# Designing an antibody against a GreA/GreB C-terminal domain protein

The target is a GreA/GreB C-terminal domain-containing protein from an unclassified *Asticcacaulis*, possibly shown as one domain of the whole. The binder is an antibody Fv with a heavy chain (HC) and a light chain (LC).

Target sequence: MHTPAPLLLTPRDHHALEHLVRTGADQDDALARALARKLSQVRIVSPDTMPADIVTLDTRLAFEIDGLHVHERTLVLPQDYVPDGRCISVAALRGLALLGLKAGQSAAVSHGGRIERLRLMDVLYQPEAERHIPQPACGRAANDG

Starting binder, HC then LC: VH: EVQLQQSGAELVKAGASVKLSCPASGLTSTYYSMHWVKQRPEQGLEWIGRINSQSGSAKFDPKFQGKATITADTSSNTAYLQLSSLTSEDTAVYYCARRDISDKIYWGQGTTLTVSS VL: DIQMTQSSSSFSVSLGDRVTITCKATEDIENTVAWYQQKPGSAPRLLISGASKLETGVPSRFSGSGSGKDYTLSITSLQTEDVATYYCQQDVIILRTFGGGTKLEIK

Modelled complex:
Amino acid sequence: MHTPAPLLLTPRDHHALEHLVRTGADQDDALARALARKLSQVRIVSPDTMPADIVTLDTRLAFEIDGLHVHERTLVLPQDYVPDGRCISVAALRGLALLGLKAGQSAAVSHGGRIERLRLMDVLYQPEAERHIPQPACGRAANDG
Amino acid sequence: EVQLQQSGAELVKAGASVKLSCPASGLTSTYYSMHWVKQRPEQGLEWIGRINSQSGSAKFDPKFQGKATITADTSSNTAYLQLSSLTSEDTAVYYCARRDISDKIYWGQGTTLTVSS
Amino acid sequence: DIQMTQSSSSFSVSLGDRVTITCKATEDIENTVAWYQQKPGSAPRLLISGASKLETGVPSRFSGSGSGKDYTLSITSLQTEDVATYYCQQDVIILRTFGGGTKLEIK
């Protein structure tokens, strides 16, 4: 028996995963198992104490697949997904596996009948870390983050 | 609106080093990736590398390893490209480009570097 | 790394023409293709992102298509201001690469 380190999530991200269980996981057994596994490991932390190098929702990140090319994506909820090659959905197994990783950590994921190893290389933008920086007075915060 | 106001043209002797700057204004966020692109006279665009402003991590095309260094100063919202051991092959226009959190990309006007013998 | 090839370095064109510029990647780039227009003395201008998303302010005569490794930029009814050099770029991976460029010239 092993006791892996807890997965740090904000209340918002934890709520979003619970919503996925209710609305999406019934249609995909692999997603349902992965969600259950993630939720069993969670420790809730406030946005103010979230470490800046952990993948949260709306984080722009860089990751390797099996030690190959470094991909760059923004991790989004399914309703925010845009098929322009720049986003990855948290409802996709790769996206779910990346949620909560710290830079330098890896996760295994099933894809196309194979086990892939995803390694988080860099957190390019984390919404929680941005909260320490004043927003412009223009009032367009929703467009910016 | 975000604007990248690159430093002015440079004339530098071969063998020397130069540091080009890319100060940004109009920022809605300090979080960005800053890219540098080279274009020799009448040639195509070459991606040099990028820096992540939050982590300070830089990544380069292998052709520029050892030639280029990219740094950023978050307090002044300025990115820098340093080129060492200059040769005539380094004569080019150098562009900076900033990608913000909304995936919009902003280009500087370019800095012309001329390397004299 | 991923190389991008534009098969033609230049085209001789006439005003009003339909022009198609192609770009081929050495690997599947999952539609993560940008198309840039560049006029002499100016910075590149982003026209298309995500293979087919037309950027704000870009005329509707521009369009992008493709999948996998093969991508195209199309210009219908070529205008004088469209005479420029066009570059594809993949940004599916951090090591971005540009195609060699395709220059449009009025014949």

Every structure and every verdict below was computed; no binding was measured. Antibody residues are numbered sequentially along each chain, not by an antibody scheme.

## The site

The starting antibody sat across two target strands, His69 to Arg73 and Asp122 to Tyr125, and the loop around Arg86. The surface mixes charge with greasy patches. HC Asp103 and LC Asp91 both formed salt bridges with target Arg86, LC Glu30 paired with Arg73, and LC Arg96 with Glu72. LC Ile94 lay against Val70, while HC Tyr31 rested on Tyr125.

Each variant is compared with the baseline, meaning the best design so far.

## HC CDR3 with LC CDR2 and CDR3

The first variant combined HC Asp103→His with LC Gly50→Glu. Predicted binding affinity turned out much lower, so the baseline stayed. Asp103 had held target Arg86 through a salt bridge, and Gly50 had only grazed Asp84. The model gave no reliable placement for the new side chains. Losing a negative charge opposite Arg86 may have hurt, but the two changes were not separated.

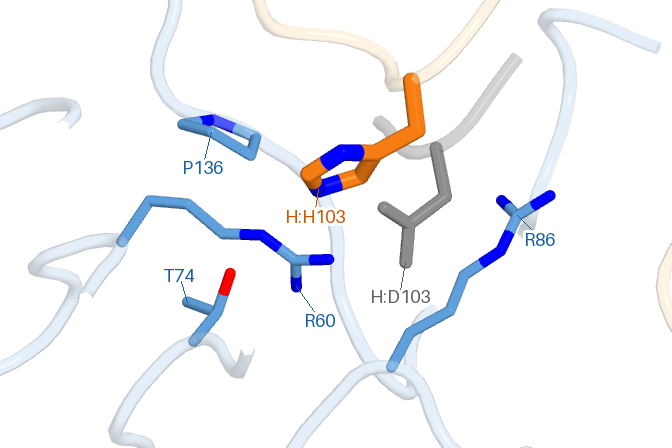
HC Asp103→His near target Arg60 and Arg86, with the old side chain in gray, the new one in orange and target residues in blue. These views use one predicted model apiece and draw its polar contacts as dashes; the text goes by what most predictions agree on, which may be fewer bonds.

Next came HC Ser102→Thr with LC Ile94→Val. Mutant: this pair; predicted classification: affinity-enhancing. It became the baseline. Ser102 had no lasting contact, whereas Thr102 touched target Ala142. Val94 kept the backbone pairing with Val70 and the contact with its side chain, and also reached Glu72. Both changes were conservative, and either could have brought the gain.

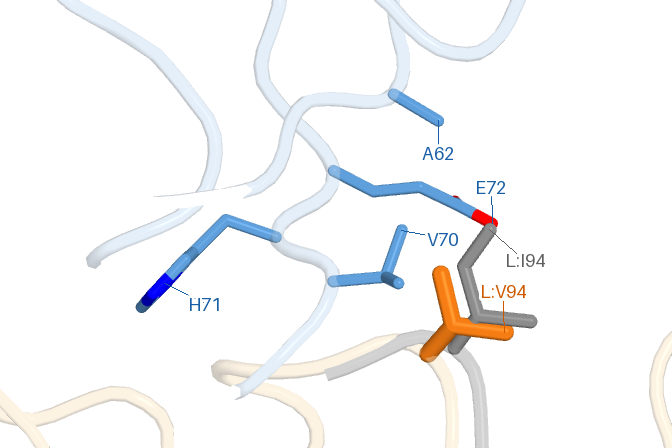
LC Ile94→Val beside target Val70 and Glu72.

## HC CDR1

HC Tyr31→Ile was tested alone. So, the variant versus the baseline: it was predicted to bind much tighter, and it became the new baseline. Tyr31 had lain against target Leu124 and Tyr125; Ile31 made no steady contact. Around it, HC Thr30 moved onto Tyr125 and HC Tyr32 onto Arg60 and Leu124, while HC Gln54 left Tyr125 and HC Ser55 lost a hydrogen bond to Asp122. Perhaps the smaller side chain gave its neighbors room, though the contacts alone don't account for so large a gain.

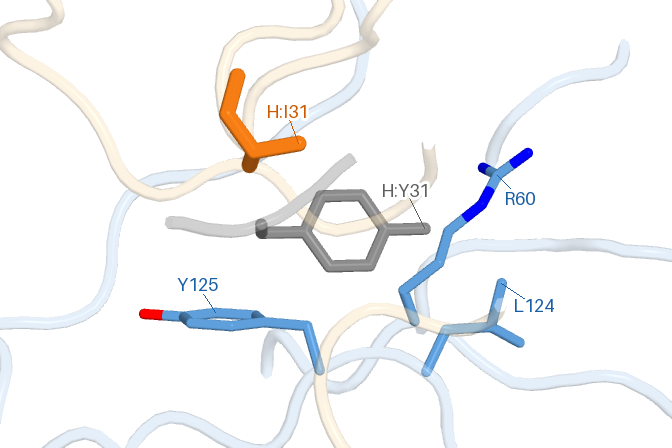
HC Tyr31→Ile near target Leu124 and Tyr125.

## LC CDR2, LC CDR3 and HC CDR3

LC Lys53→Ser was paired with LC Asp91→Gly. Per the model, the pair probably impaired recognition of the target badly, and the baseline stayed. Lys53 had used its side chain to hydrogen-bond the backbone of Gly139, and Asp91 had formed a salt bridge with Arg86. Both contacts vanished. The lost charge pair is a likely contributor, but the variant can't apportion the damage.

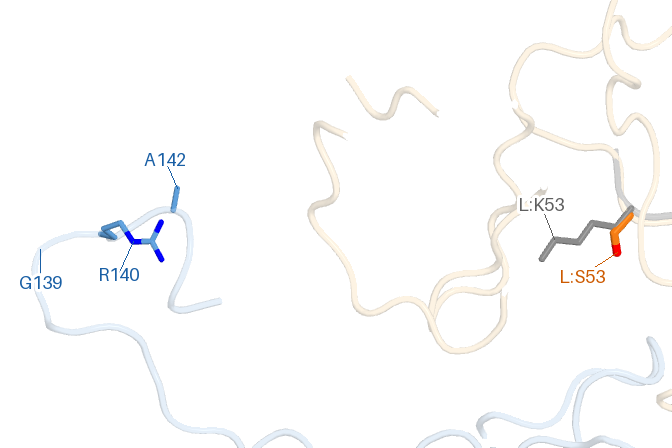
LC Lys53→Ser near target Gly139.

HC Lys104→Phe then joined LC Val94→Arg. In our computational screen, this pair was predicted to weaken binding severely, leaving the baseline in place. Lys104 had no steady target contact, but Val94 paired with and covered Val70. Neither new side chain could be placed with confidence. A long, charged Arg probably suits a spot against Val70 poorly.

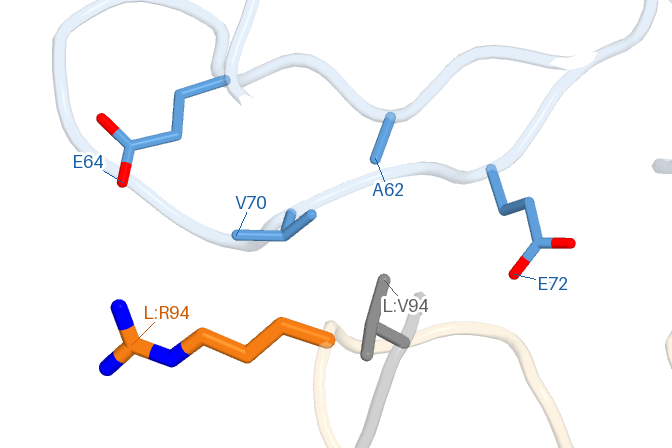
LC Val94→Arg near target Val70 and Glu72.

HC Thr102→Trp came with LC Lys53→Met. The predicted effect on binding was strongly detrimental, and the baseline held. Thr102 had only brushed Pro136 and Ala137, while Lys53 held the Gly139 backbone. The new contacts could not be modelled reliably. Trp is far bulkier than Thr, and Met cannot replace the hydrogen bond from Lys; either might matter.

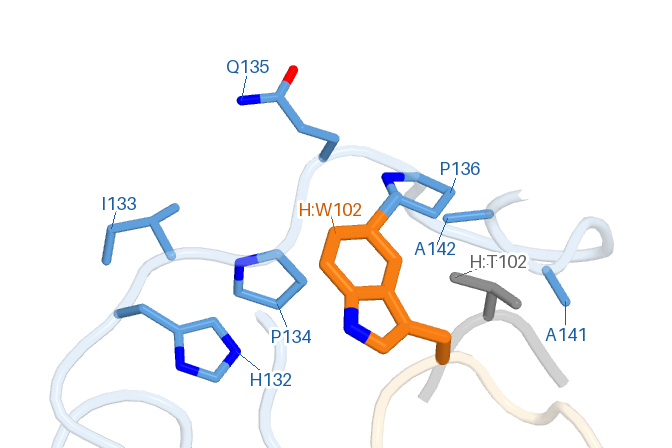
HC Thr102→Trp near target Pro136 and Ala142.

## HC CDR1 again, with LC CDR1 and CDR3

HC Ile31→Gln was combined with LC Thr32→Gly. Predicted binding affinity turned out higher, and this variant became the baseline. Where Ile31 had touched nothing steadily, Gln31 met Tyr125 and Ala129, and its side chain hydrogen-bonded Glu130 and the backbone of Gln126. Its own backbone also bonded to Glu130. LC Thr32 had rested on Gly85; Gly32 barely reached it. The whole pose shifted, and HC Thr30 traded Tyr125 for Glu130 and Arg131, while HC Tyr32 lost Arg60 and Leu124. Polar Gln plausibly suits this polar stretch, though Gly32 may have helped.

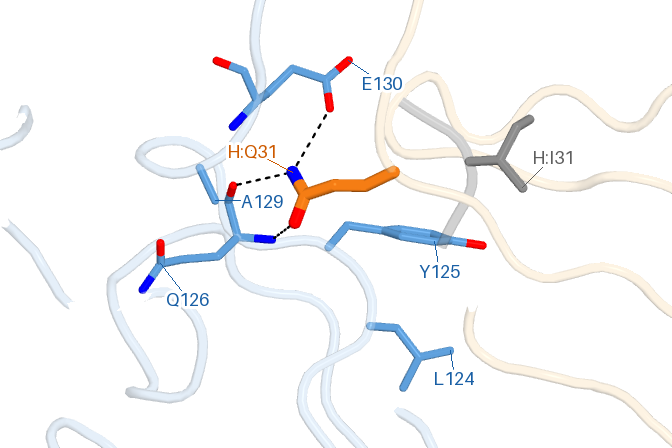
HC Ile31→Gln near target Tyr125, Gln126 and Glu130, with the old binder laid onto the new pose.

HC Thr30→Asn was tried with LC Asp91→Glu. Mutant: this pair; predicted classification: affinity-neutral. The baseline stayed. Thr30 had hydrogen bonds to Glu130 and to the backbone of Arg131; Asn30 merely skimmed that area. Glu91 kept the salt bridge with Arg86, as expected from its matching charge.

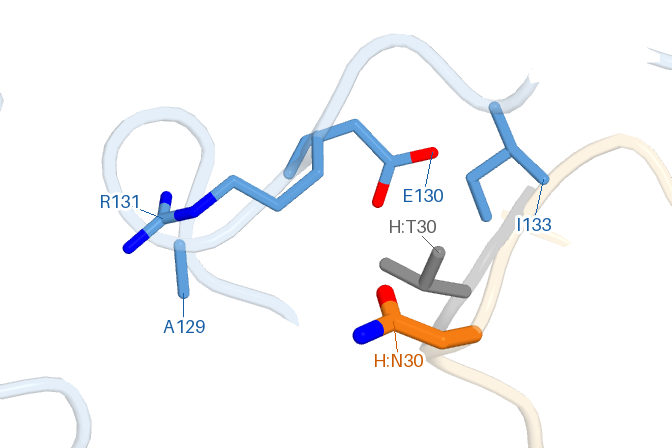
HC Thr30→Asn near target Glu130 and Arg131.

## LC CDR1, LC CDR3 and HC CDR3

LC Glu30→His was a single change. So, the variant versus the baseline: they were predicted to bind about the same, and the baseline stayed. The salt bridge with Arg73 disappeared, but the backbone pairing with Gly85 survived. That charge pair therefore seems to add little in the model.

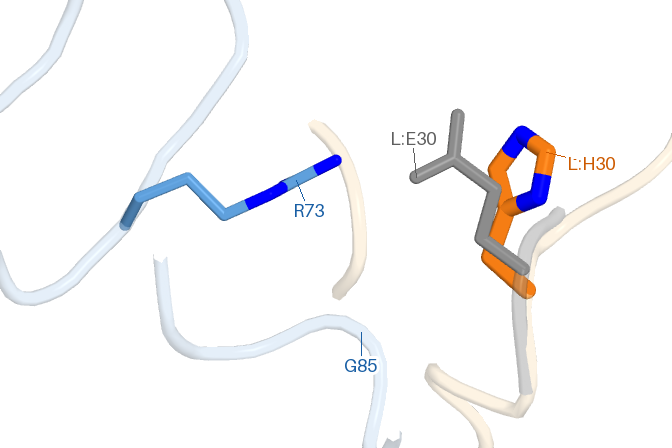
LC Glu30→His near target Arg73 and Gly85.

HC Asp103→Phe accompanied LC Val92→Glu. Per the model, the pair probably impaired recognition of the target severely, and the baseline was kept. Phe103 lay on Arg60 and Arg86 but gave up Asp103's salt bridge with Arg86. Val92 had bonded through its backbone to Glu72 and Arg73 and rested on Gly85; Glu92 lost these contacts, gaining a salt bridge with Arg73 and a hydrogen bond to His71. Those gains evidently did not compensate, though the blame can't be divided.

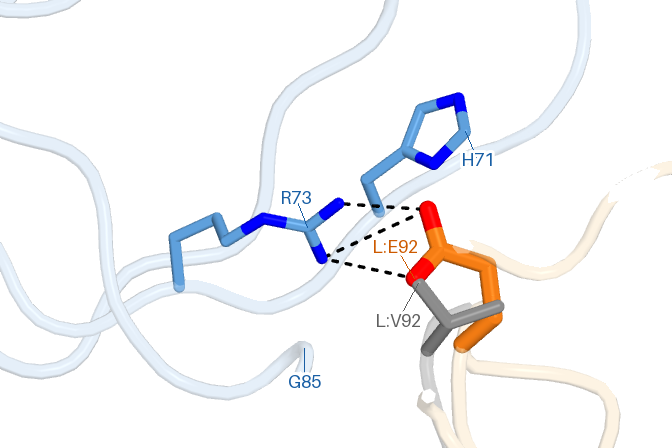
LC Val92→Glu near target His71, Arg73 and Gly85.

## HC CDR2, HC CDR1 and LC CDR1

HC Ser57→Met was tested alone. In our computational screen, it was predicted to leave binding essentially unchanged, so the baseline stayed. Ser57 had brushed Asp122, and Met57 covered it more fully. A nonpolar side chain probably has little to offer an acid.

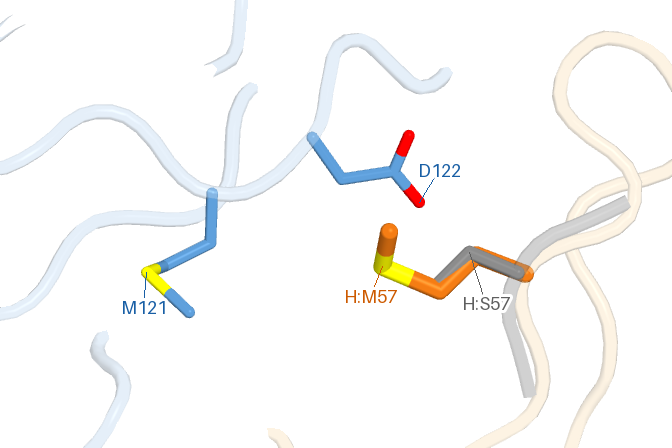
HC Ser57→Met near target Asp122.

HC Gln31→Tyr was joined by LC Val92→Tyr. The predicted effect on binding was detrimental, and the baseline remained. Tyr31 kept Tyr125 but lost Gln31's hydrogen bonds to Gln126 and Glu130. Tyr92 kept its backbone bond to Arg73 and touched His71, but lost the Glu72 pairing. The pose shifted again, and HC Thr30 lost its bonds to Glu130 and Arg131. Fewer polar contacts in HC CDR1 may explain part of the drop.

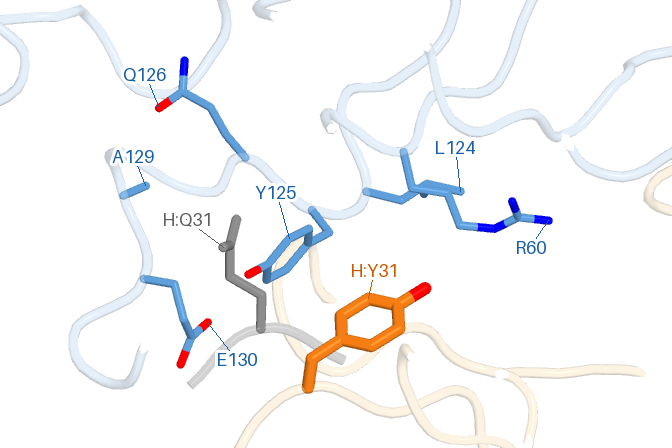
HC Gln31→Tyr near target Tyr125, Gln126 and Glu130.

HC Ser57→Arg was paired with LC Asn31→Gly. Predicted binding affinity turned out about unchanged, and the baseline stayed. Arg57 formed a salt bridge with Asp122, but HC Arg50 lost its own to the same residue. LC Asn31 had hydrogen-bonded the backbone of Pro83; Gly31 only grazed that loop, while LC Gly32 gained a backbone pairing with Asp84. The swap of one Arg for another at Asp122 may explain the lack of gain.

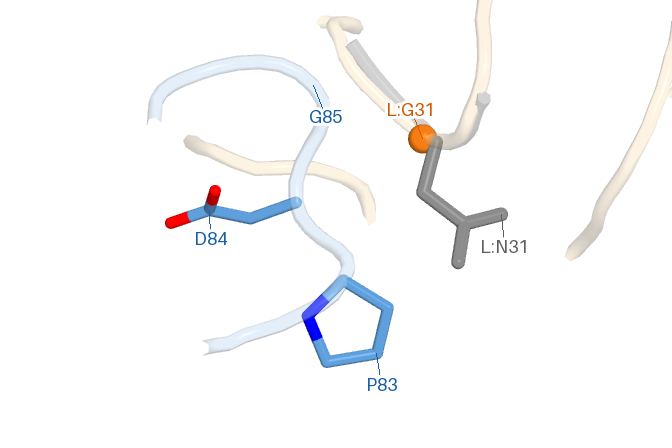
LC Asn31→Gly near target Pro83 and Asp84.

LC Glu27→Leu was another single change. Mutant: Glu27→Leu; predicted classification: affinity-neutral. The baseline stayed. Glu27's hydrogen bond to His69 was lost, and LC Ile2 also left that residue. The His69 contacts thus seem dispensable in the model.

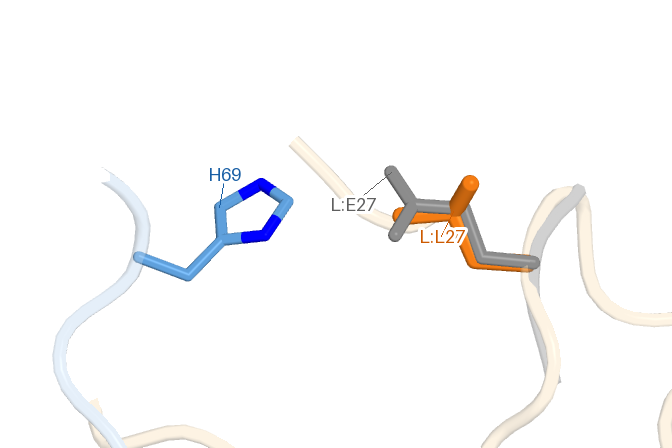
LC Glu27→Leu near target His69.

HC Ser55→His came with LC Ile29→Val. So, the variant versus the baseline: they were predicted to bind about equally, and the baseline stayed. Ser55 had hydrogen-bonded Asp122; His55 instead bonded the backbone of Val123 and touched Ala52 and Asp53. HC Ser57 picked up a bond to Asp122, which may have offset the loss. LC Ile29 had barely met Gly85, and Val29 made no steady contact.

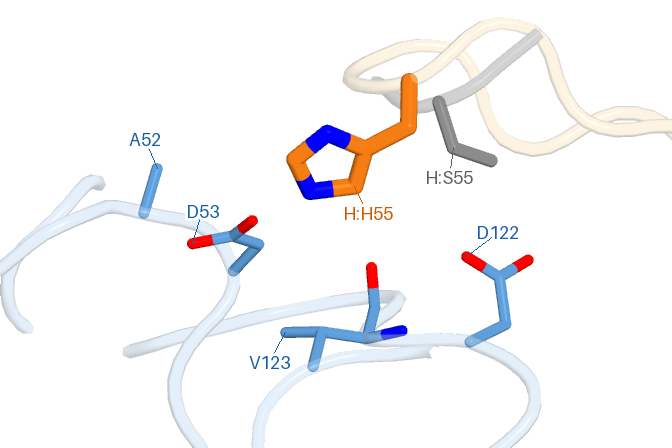
HC Ser55→His near target Asp122 and Val123.

## The final design

The best design carried HC Tyr31→Gln and Ser102→Thr, plus LC Thr32→Gly and Ile94→Val. It was predicted to bind far better than the starting antibody.

Final binder, HC then LC: VH: EVQLQQSGAELVKAGASVKLSCPASGLTSTQYSMHWVKQRPEQGLEWIGRINSQSGSAKFDPKFQGKATITADTSSNTAYLQLSSLTSEDTAVYYCARRDITDKIYWGQGTTLTVSS VL: DIQMTQSSSSFSVSLGDRVTITCKATEDIENGVAWYQQKPGSAPRLLISGASKLETGVPSRFSGSGSGKDYTLSITSLQTEDVATYYCQQDVIVLRTFGGGTKLEIK

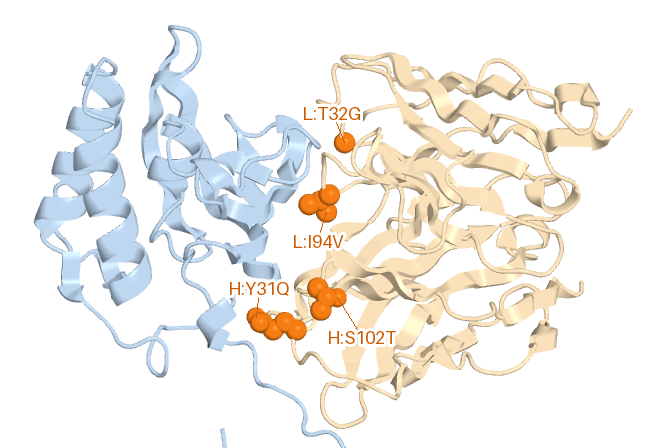
The whole complex, with the target in pale blue, the binder in pale orange and the side chains that differ from the start as orange spheres.

## What this target wants from a binder

The predictions favor a compact, nonpolar residue at LC 94, against Val70: Val did well and Arg did badly, each alongside another change. At HC 31 they favor polar Gln, which reaches Gln126 and Glu130. Ile beat Tyr there when tested alone, and the later return to Tyr, made with a second change, also lost ground.

Arg86 appears to want acids. Both replacements of HC Asp103 scored poorly, as did Gly at LC 91, whereas Glu at LC 91 kept the salt bridge without a predicted loss. LC Val92 and Lys53 also look worth keeping, and a small residue at HC 102 looks safer than Trp. Because those losing variants all carried two changes, these are leanings, not rules.

Other positions looked forgiving. LC 27 and LC 30 tolerated losing their acids, and HC 55 and 57, around Asp122, accepted quite different side chains without predicted gain. The model's advice is to avoid bulk or misplaced charge in the tight spots, to keep the acids facing Arg86, and not to expect every added contact to pay.